# Nanobody designs against SdhE

The target is the FAD assembly factor SdhE from a Gammaproteobacteria bacterium.

Target sequence: MSSPAAEYSELKWRCRRGMLELDILLNDYLDRHYATMSHEQGALFSEVLDYPDQVLLDLLLGNMQSSDVRVNSMITEIQKINQP

Starting nanobody, numbered sequentially along the chain: QVQLVESGGGLVQTGGSLRLSCAASGRTFSIVLMGWFRQAPGKEREFVSSILIRRGTEFYANSVKGRFTISRDNAKNTVYLQMNSLKAEDTAVYYCAAIVRSRSRGGGYRESHYWGQGTQVTVSS

Predicted complex (target, then binder):
Amino acid sequence: MSSPAAEYSELKWRCRRGMLELDILLNDYLDRHYATMSHEQGALFSEVLDYPDQVLLDLLLGNMQSSDVRVNSMITEIQKINQP
Amino acid sequence: QVQLVESGGGLVQTGGSLRLSCAASGRTFSIVLMGWFRQAPGKEREFVSSILIRRGTEFYANSVKGRFTISRDNAKNTVYLQMNSLKAEDTAVYYCAAIVRSRSRGGGYRESHYWGQGTQVTVSS
Repeated sequence: MSSPAAEYSELKWRCRRGMLELDILLNDYLDRHYATMSHEQGALFSEVLDYPDQVLLDLLLGNMQSSDVRVNSMITEIQKINQP
Repeated sequence: QVQLVESGGGLVQTGGSLRLSCAASGRTFSIVLMGWFRQAPGKEREFVSSILIRRGTEFYANSVKGRFTISRDNAKNTVYLQMNSLKAEDTAVYYCAAIVRSRSRGGGYRESHYWGQGTQVTVSS
């Protein structure tokens, strides 16, 4: 397991995209799941954070789906942060 | 700068197929995503499909998933949209789009968006 403090800070920084809706979803997902993320989940989240902002936003808004079912599953989990 | 040139549009009957091409030129080394949008008269432009140039991950709008396939030829800086089982609702001007990204220090991003001129696709019964 990587150093949690350094990895968390790097991921947290990458969650800031300059789009309010996107920033809220990404930050809340990270904060909810970081302590229990497997290495595989963390790597997938890091990949998703590397997507262009418009792609990530459109995935989160339901306007597109990925050919990678693992990405679609993670997007669904991030979307749940918005639900009351 | 990046320039995008679409080709392959035309008139086709319902149930038919077309293949669109989009060739990128200029400073193409920083392109991270290429894809397609479409706009029918009186409607907002909508996403159709895109592909991450290095990873190859494909994305599709729900309305075209299963019928359209995006692919790439990185040696030619070209993406293709294979459109099968075409419906009247697919009639639109199809625009190629590209995202060029540079990574800023500390994990931030700068993204520039480029668009082609559009190519008309008309599906008739």

All structures and binding outcomes here are computed predictions, not measurements.

## The binder's CDR2 and CDR3 loops

Does predicted binding get worse or better with R to Y at position 55 and G to L at position 107? Better, and both substitutions carry forward. In CDR2, Y55 gives up arginine's salt bridge to target E47, but rests against E47 and D50 and hydrogen-bonds to D50. Binder R54 gains a salt bridge to D50. In CDR3, L107 reaches target W13, where glycine makes no lasting contact. Either substitution could account for the gain.

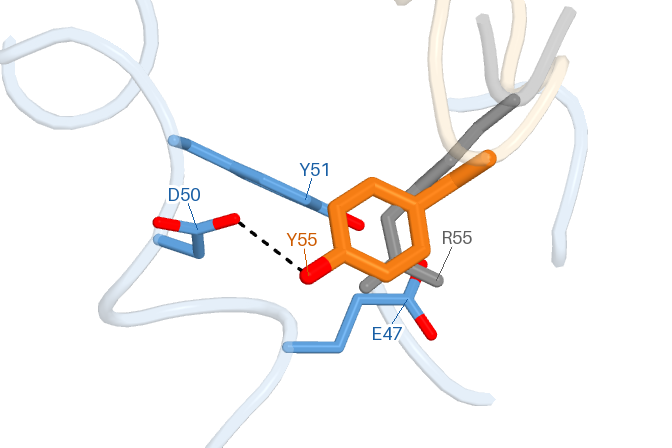
R to Y at position 55 near target E47, D50 and Y51, with the old side chain gray, the new one orange and the target's residues blue. Here and below, any dashes link polar atoms that lie close in one sampled model; the text goes by what most predictions agree on, which may be fewer bonds.

Is it true that a design with R to V at position 101 and E to F at position 111 binds about as well as the running best? No, it is predicted to bind far worse, and cannot be placed reliably on the target. In CDR3, R101 normally forms a salt bridge with target D50 and a hydrogen bond to its backbone. Valine's side chain can do neither, though disturbing binder E111, which lies against target P52, may also matter.

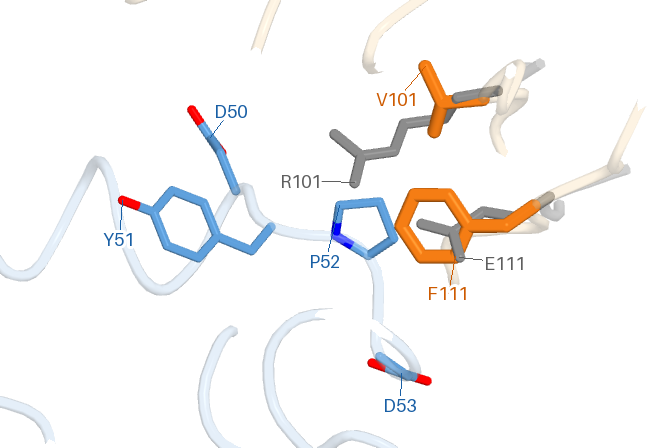
R to V at position 101 and E to F at position 111, with target D50, Y51, P52 and D53.

Does modelled binding drop with Y to A at position 55 and F to M at position 59? Yes, steeply, and no dependable binding arrangement emerges. Binder F59, in CDR2, ordinarily nestles among target Y51, V55, L59, M64 and S66. Flexible methionine may fill this largely hydrophobic patch poorly, while alanine is too short to replace tyrosine beside target D50.

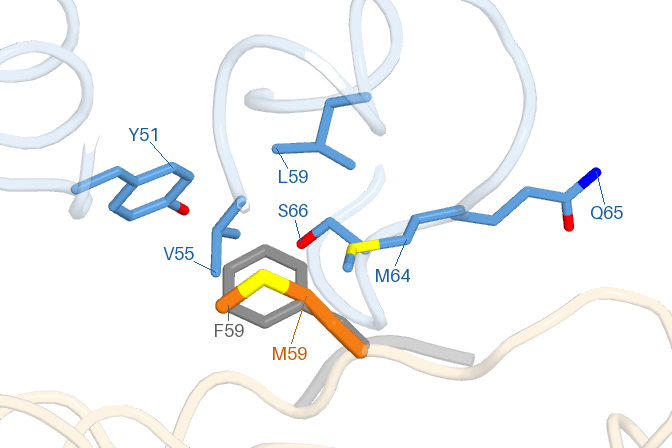
F to M at position 59, with target Y51, V55, L59, M64, Q65 and S66.

Do R to F at position 101 and L to M at position 107 make a weaker binder? Yes, far weaker in the prediction, which leaves its position on the target uncertain. Methionine keeps the greasy character that leucine offers target W13. Phenylalanine discards the charge facing target D50, making it the likelier cause.

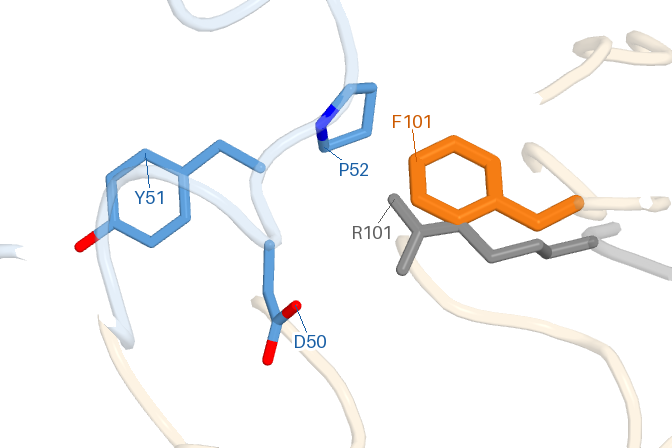
R to F at position 101, with target D50, Y51 and P52.

What is the verdict on E to Y at position 58? Strongly beneficial in the model, so this design becomes the running best. This CDR2 position keeps its backbone hydrogen bonds with target S67, and the ring now lies against that residue too, plausibly securing the pairing. At target Q65, binder Y60 adds packing and binder N62 replaces K65 as a hydrogen-bond partner.

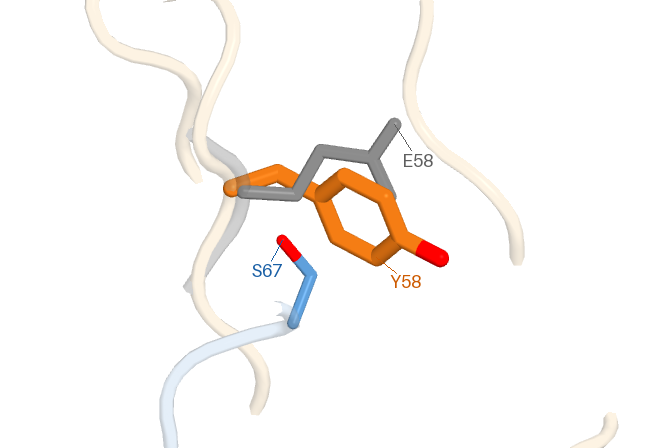
E to Y at position 58, with target S67.

## Around target D50 and P52

How would predicted affinity compare with the running best after Y to H at position 55 and R to H at position 101? It would be much lower. H55 only grazes target E47, and H101 only grazes D50 and P52. Binder R54 also loses its salt bridge to D50, and binder T57 its hydrogen bond to E47. Shorter and mostly uncharged, histidine seems a poor stand-in along this acidic stretch.

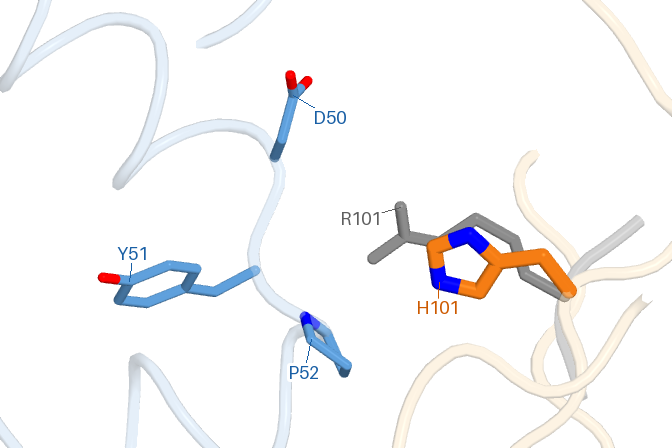
R to H at position 101, with target D50, Y51 and P52.

Is binding expected to get worse or better with Y to H at position 58 and R to F at position 101? Far worse. H58 preserves tyrosine's contacts with target S67, whereas F101 settles against target P52 and abandons both links to D50. That points toward position 101, although the pair cannot be separated here.

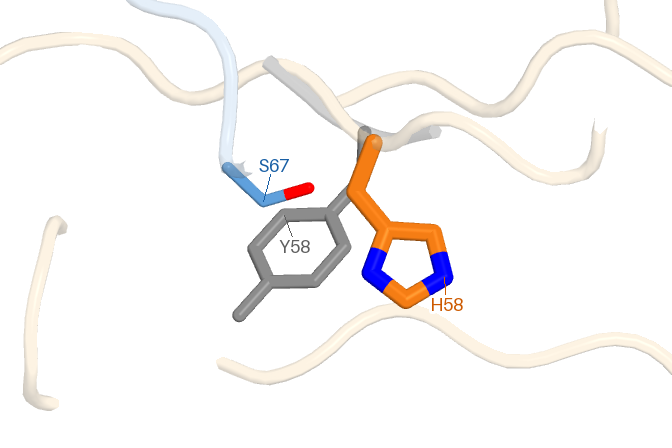
Y to H at position 58, with target S67.

Do E to D at position 111 and H to R at position 113 leave predicted binding about equal? No, it improves, and both CDR3 substitutions are kept. Binder E111 sits close to the like-charged target D53. The shorter D111 avoids that encounter and just brushes P52, while R113 makes a faint new contact with target Q54. Reduced repulsion and added positive charge are both possible explanations.

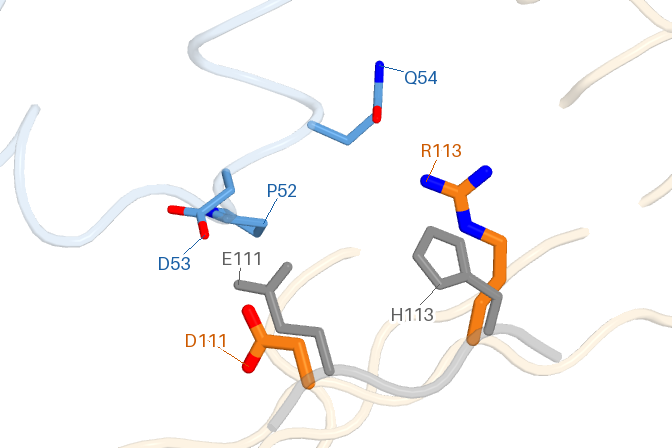
E to D at position 111 and H to R at position 113, with target P52, D53 and Q54.

Does computed binding fall with R to K at position 101 and G to D at position 108? Yes, sharply. Neither new residue holds a contact, and binder I99 slips off target P52, although R105 gains packing on target W13 and Y60 a hydrogen bond to Q65. Lysine keeps the charge but not the grip on target D50, so arginine's reach and forked tip may matter. Replacing glycine could also distort the loop.

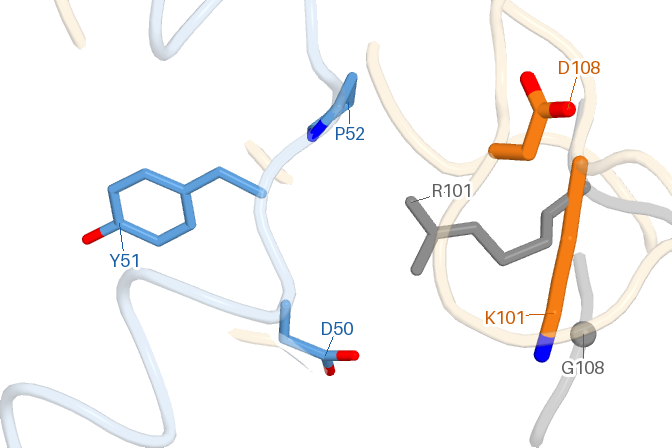
R to K at position 101 and G to D at position 108, with target D50, Y51 and P52.

## The target's helical face and neighboring loop

Is the binder expected to weaken with Y to R at position 55 and L to P at position 107? No, it is about equivalent, and the running best stays. R55 regains the salt bridge to target E47, and P107 still meets W13. Binder R54 and T57 lose their bonds to D50 and E47. Binder R105 may compensate by pairing with target D53, though it also presses against the like-charged R17.

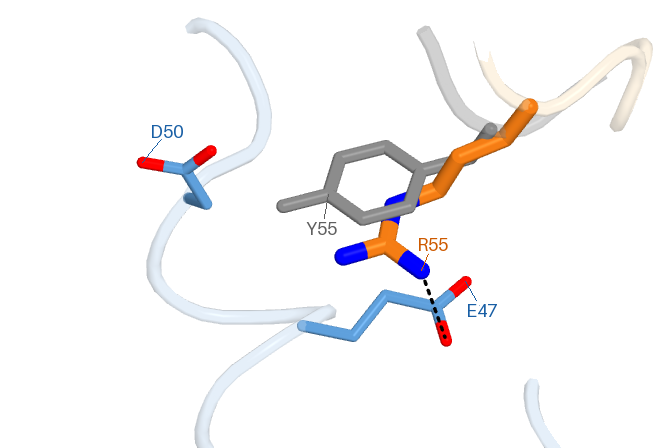
Y to R at position 55, with target E47 and D50.

What about Y to R at position 55 together with F to S at position 59? The pair is predicted to be severely detrimental, leaving no trustworthy placement. Arginine at 55 is tolerated in the previous design, so suspicion falls on serine, which is too small and polar to cover target Y51, V55, L59 and M64 as phenylalanine does.

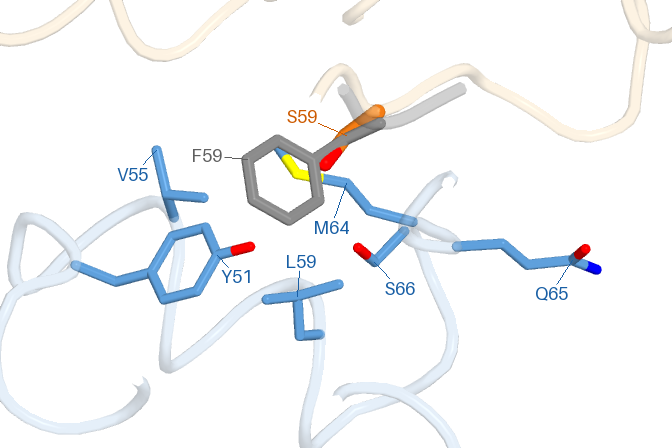
F to S at position 59, with target Y51, V55, L59, M64, Q65 and S66.

Imagine R to Y at position 101 and G to I at position 108: how would affinity compare? The prediction is much lower. Y101 finds no stable partner, and binder I99 again leaves target P52. New contacts from I108 to target G18 and from binder Y60 to Q65 apparently cannot make up for this. Despite its hydroxyl, tyrosine does not reproduce arginine's hold on target D50.

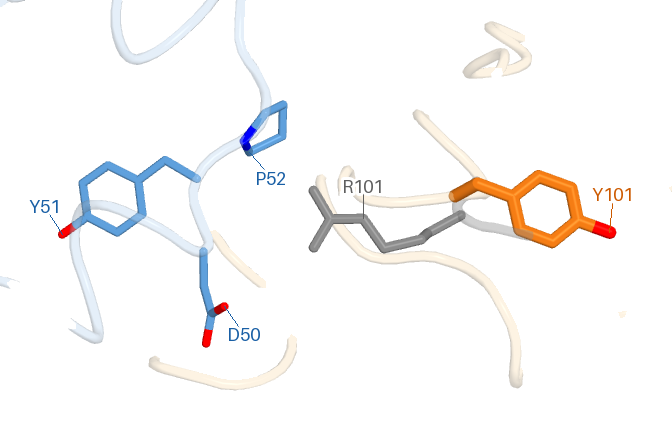
R to Y at position 101, with target D50, Y51 and P52.

Does L to M at position 107 make predicted binding worse or better? Most likely neither, and leucine stays. Methionine rests on target W13 as leucine does, suggesting that this ring accepts various nonpolar partners. It also supports blaming phenylalanine at 101 for the earlier loss that included M107.

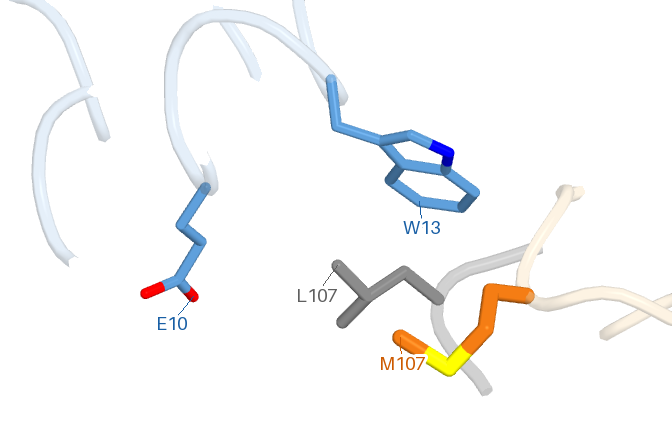
L to M at position 107, with target E10 and W13.

Does a design with Y to D at position 58 and F to P at position 59 match the running best? No, its modelled binding is far worse, and the nanobody shifts on the target. Of phenylalanine's packing partners, proline keeps only target V55. The backbone pairing with target S67 moves from position 58 to 59, while binder Y60 loses its own with Q65. Losing both rings and constraining the backbone probably outweighs new contacts such as binder L33 on target P52.

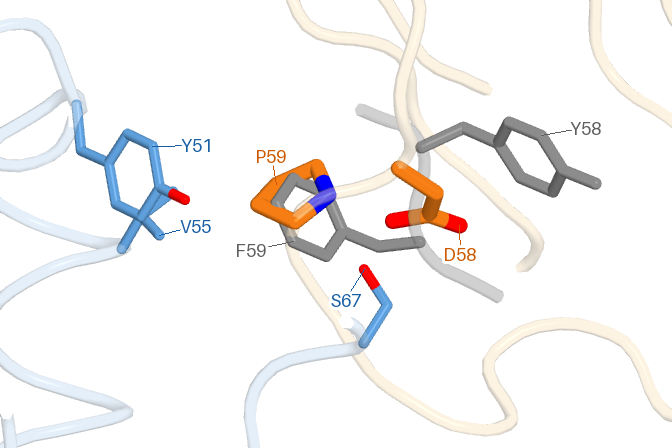
Y to D at position 58 and F to P at position 59, with target Y51, V55 and S67 and the old binder laid onto the new pose.

## Target E47, D50 and S67

Does predicted binding drop with R to D at position 101? Yes, by a large margin. Aspartate makes no lasting contact and brings negative charge to the position that faces target D50. Made alone, this substitution shows directly how much the model depends on position 101.

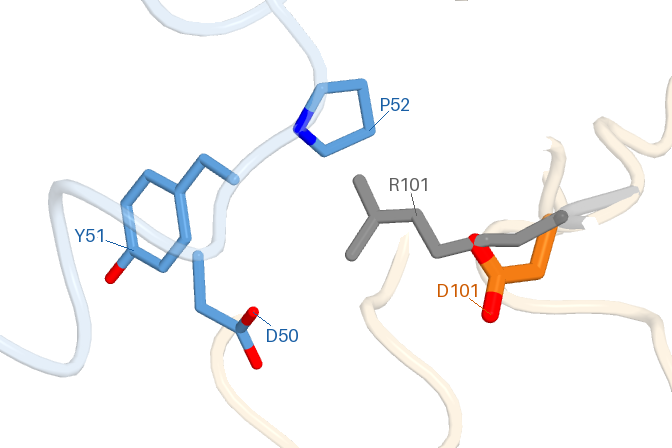
R to D at position 101, with target D50, Y51 and P52.

Do Y to R at position 55 and D to Q at position 111 weaken the binder? Yes, it is predicted to be weaker. R55 again bridges to target E47 while the bonds from binder R54 and T57 disappear, and Q111 leans on target P52. The same losses accompany a neutral outcome earlier, so the missing compensation from binder R105, or glutamine itself, may make the difference.

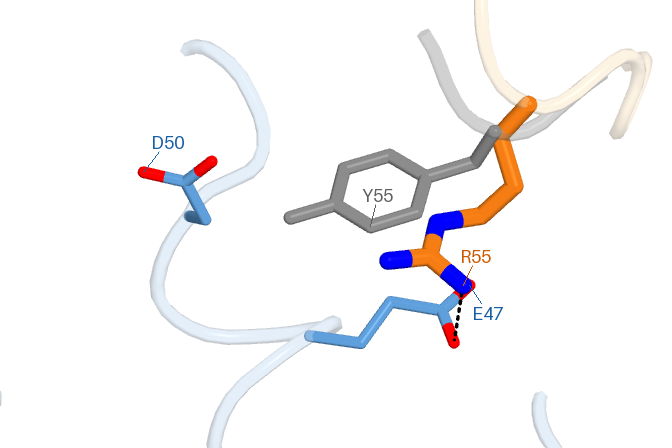
Y to R at position 55, with target E47 and D50.

How does Y to E at position 58 fare? It is strongly detrimental in the model. The backbone bonds to target S67 survive, but the packing there goes, as does that of binder F59 and Y60 on target Q65. Binder N62 and K65 gain hydrogen bonds, apparently to little effect. This reversal supports the value of a ring at 58.

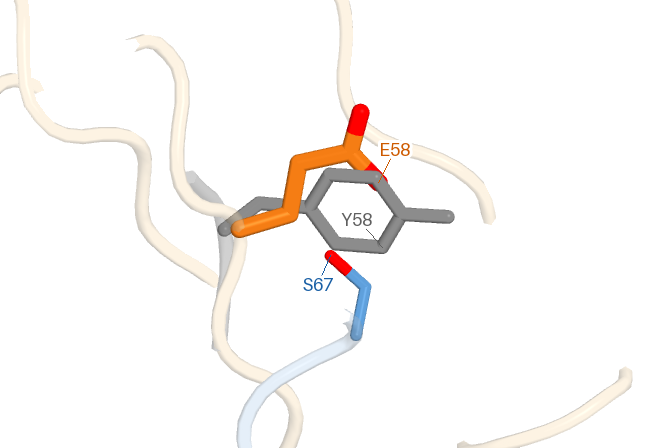
Y to E at position 58, with target S67.

How would affinity compare after L to I at position 52 and Y to W at position 58? It is predicted to be higher, and both CDR2 substitutions are kept. I52 meets target Y51 as leucine does, W58 retains the contacts with S67, and binder Y60 adds a hydrogen bond to Q65. The larger ring may help, but such similar contacts do not reveal which substitution is responsible.

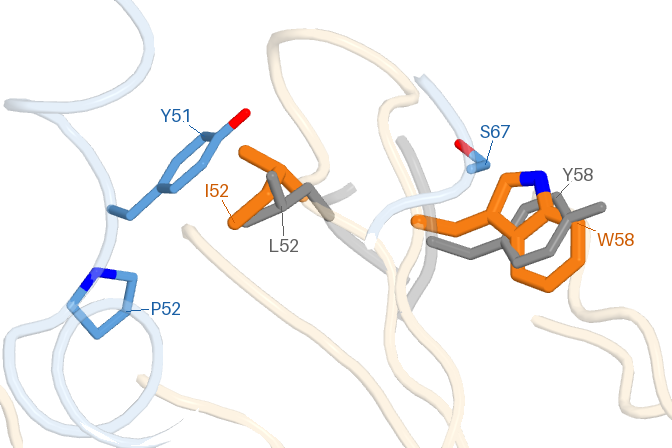
L to I at position 52 and Y to W at position 58, with target Y51, P52 and S67.

## What SdhE asks of a binder

That last design is the best overall, with a confidently modelled interface and far better predicted binding than the start. It carries I52, Y55, W58, L107, D111 and R113.

Final sequence: QVQLVESGGGLVQTGGSLRLSCAASGRTFSIVLMGWFRQAPGKEREFVSSIIIRYGTWFYANSVKGRFTISRDNAKNTVYLQMNSLKAEDTAVYYCAAIVRSRSRGLGYRDSRYWGQGTQVTVSS

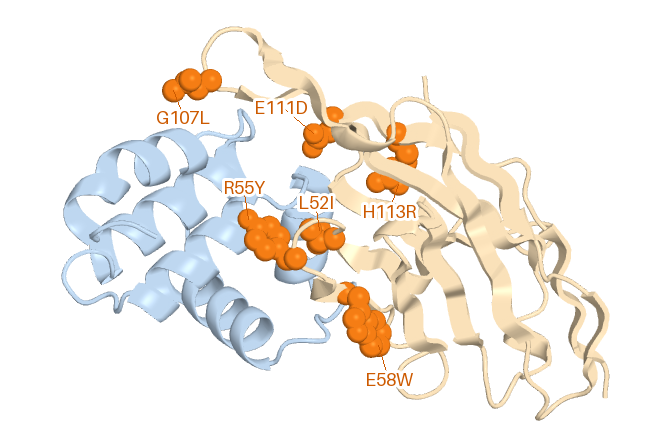
The whole final complex, with the target pale blue, the binder pale orange and side chains that differ from the start as orange spheres.

The predictions favor a large aromatic residue at binder position 58, against target S67, and phenylalanine at 59, covering target Y51, V55, L59 and M64. Backbone hydrogen bonds from positions 58 and 60 tie this stretch to target S67 and Q65.

Along target E47 and D50, they favor binder R54, Y55, T57 and especially R101. Every design that replaces R101 fares far worse, although in the final model it keeps only its hydrogen bond to the D50 backbone and R54 supplies the salt bridge. A nonpolar residue at 107 suits target W13, while D111 and R113 are favored as a pair.

The models argue against replacing R101, even with lysine, placing an acid at 58, or giving up the ring at 59, though that last change is only ever tested alongside others.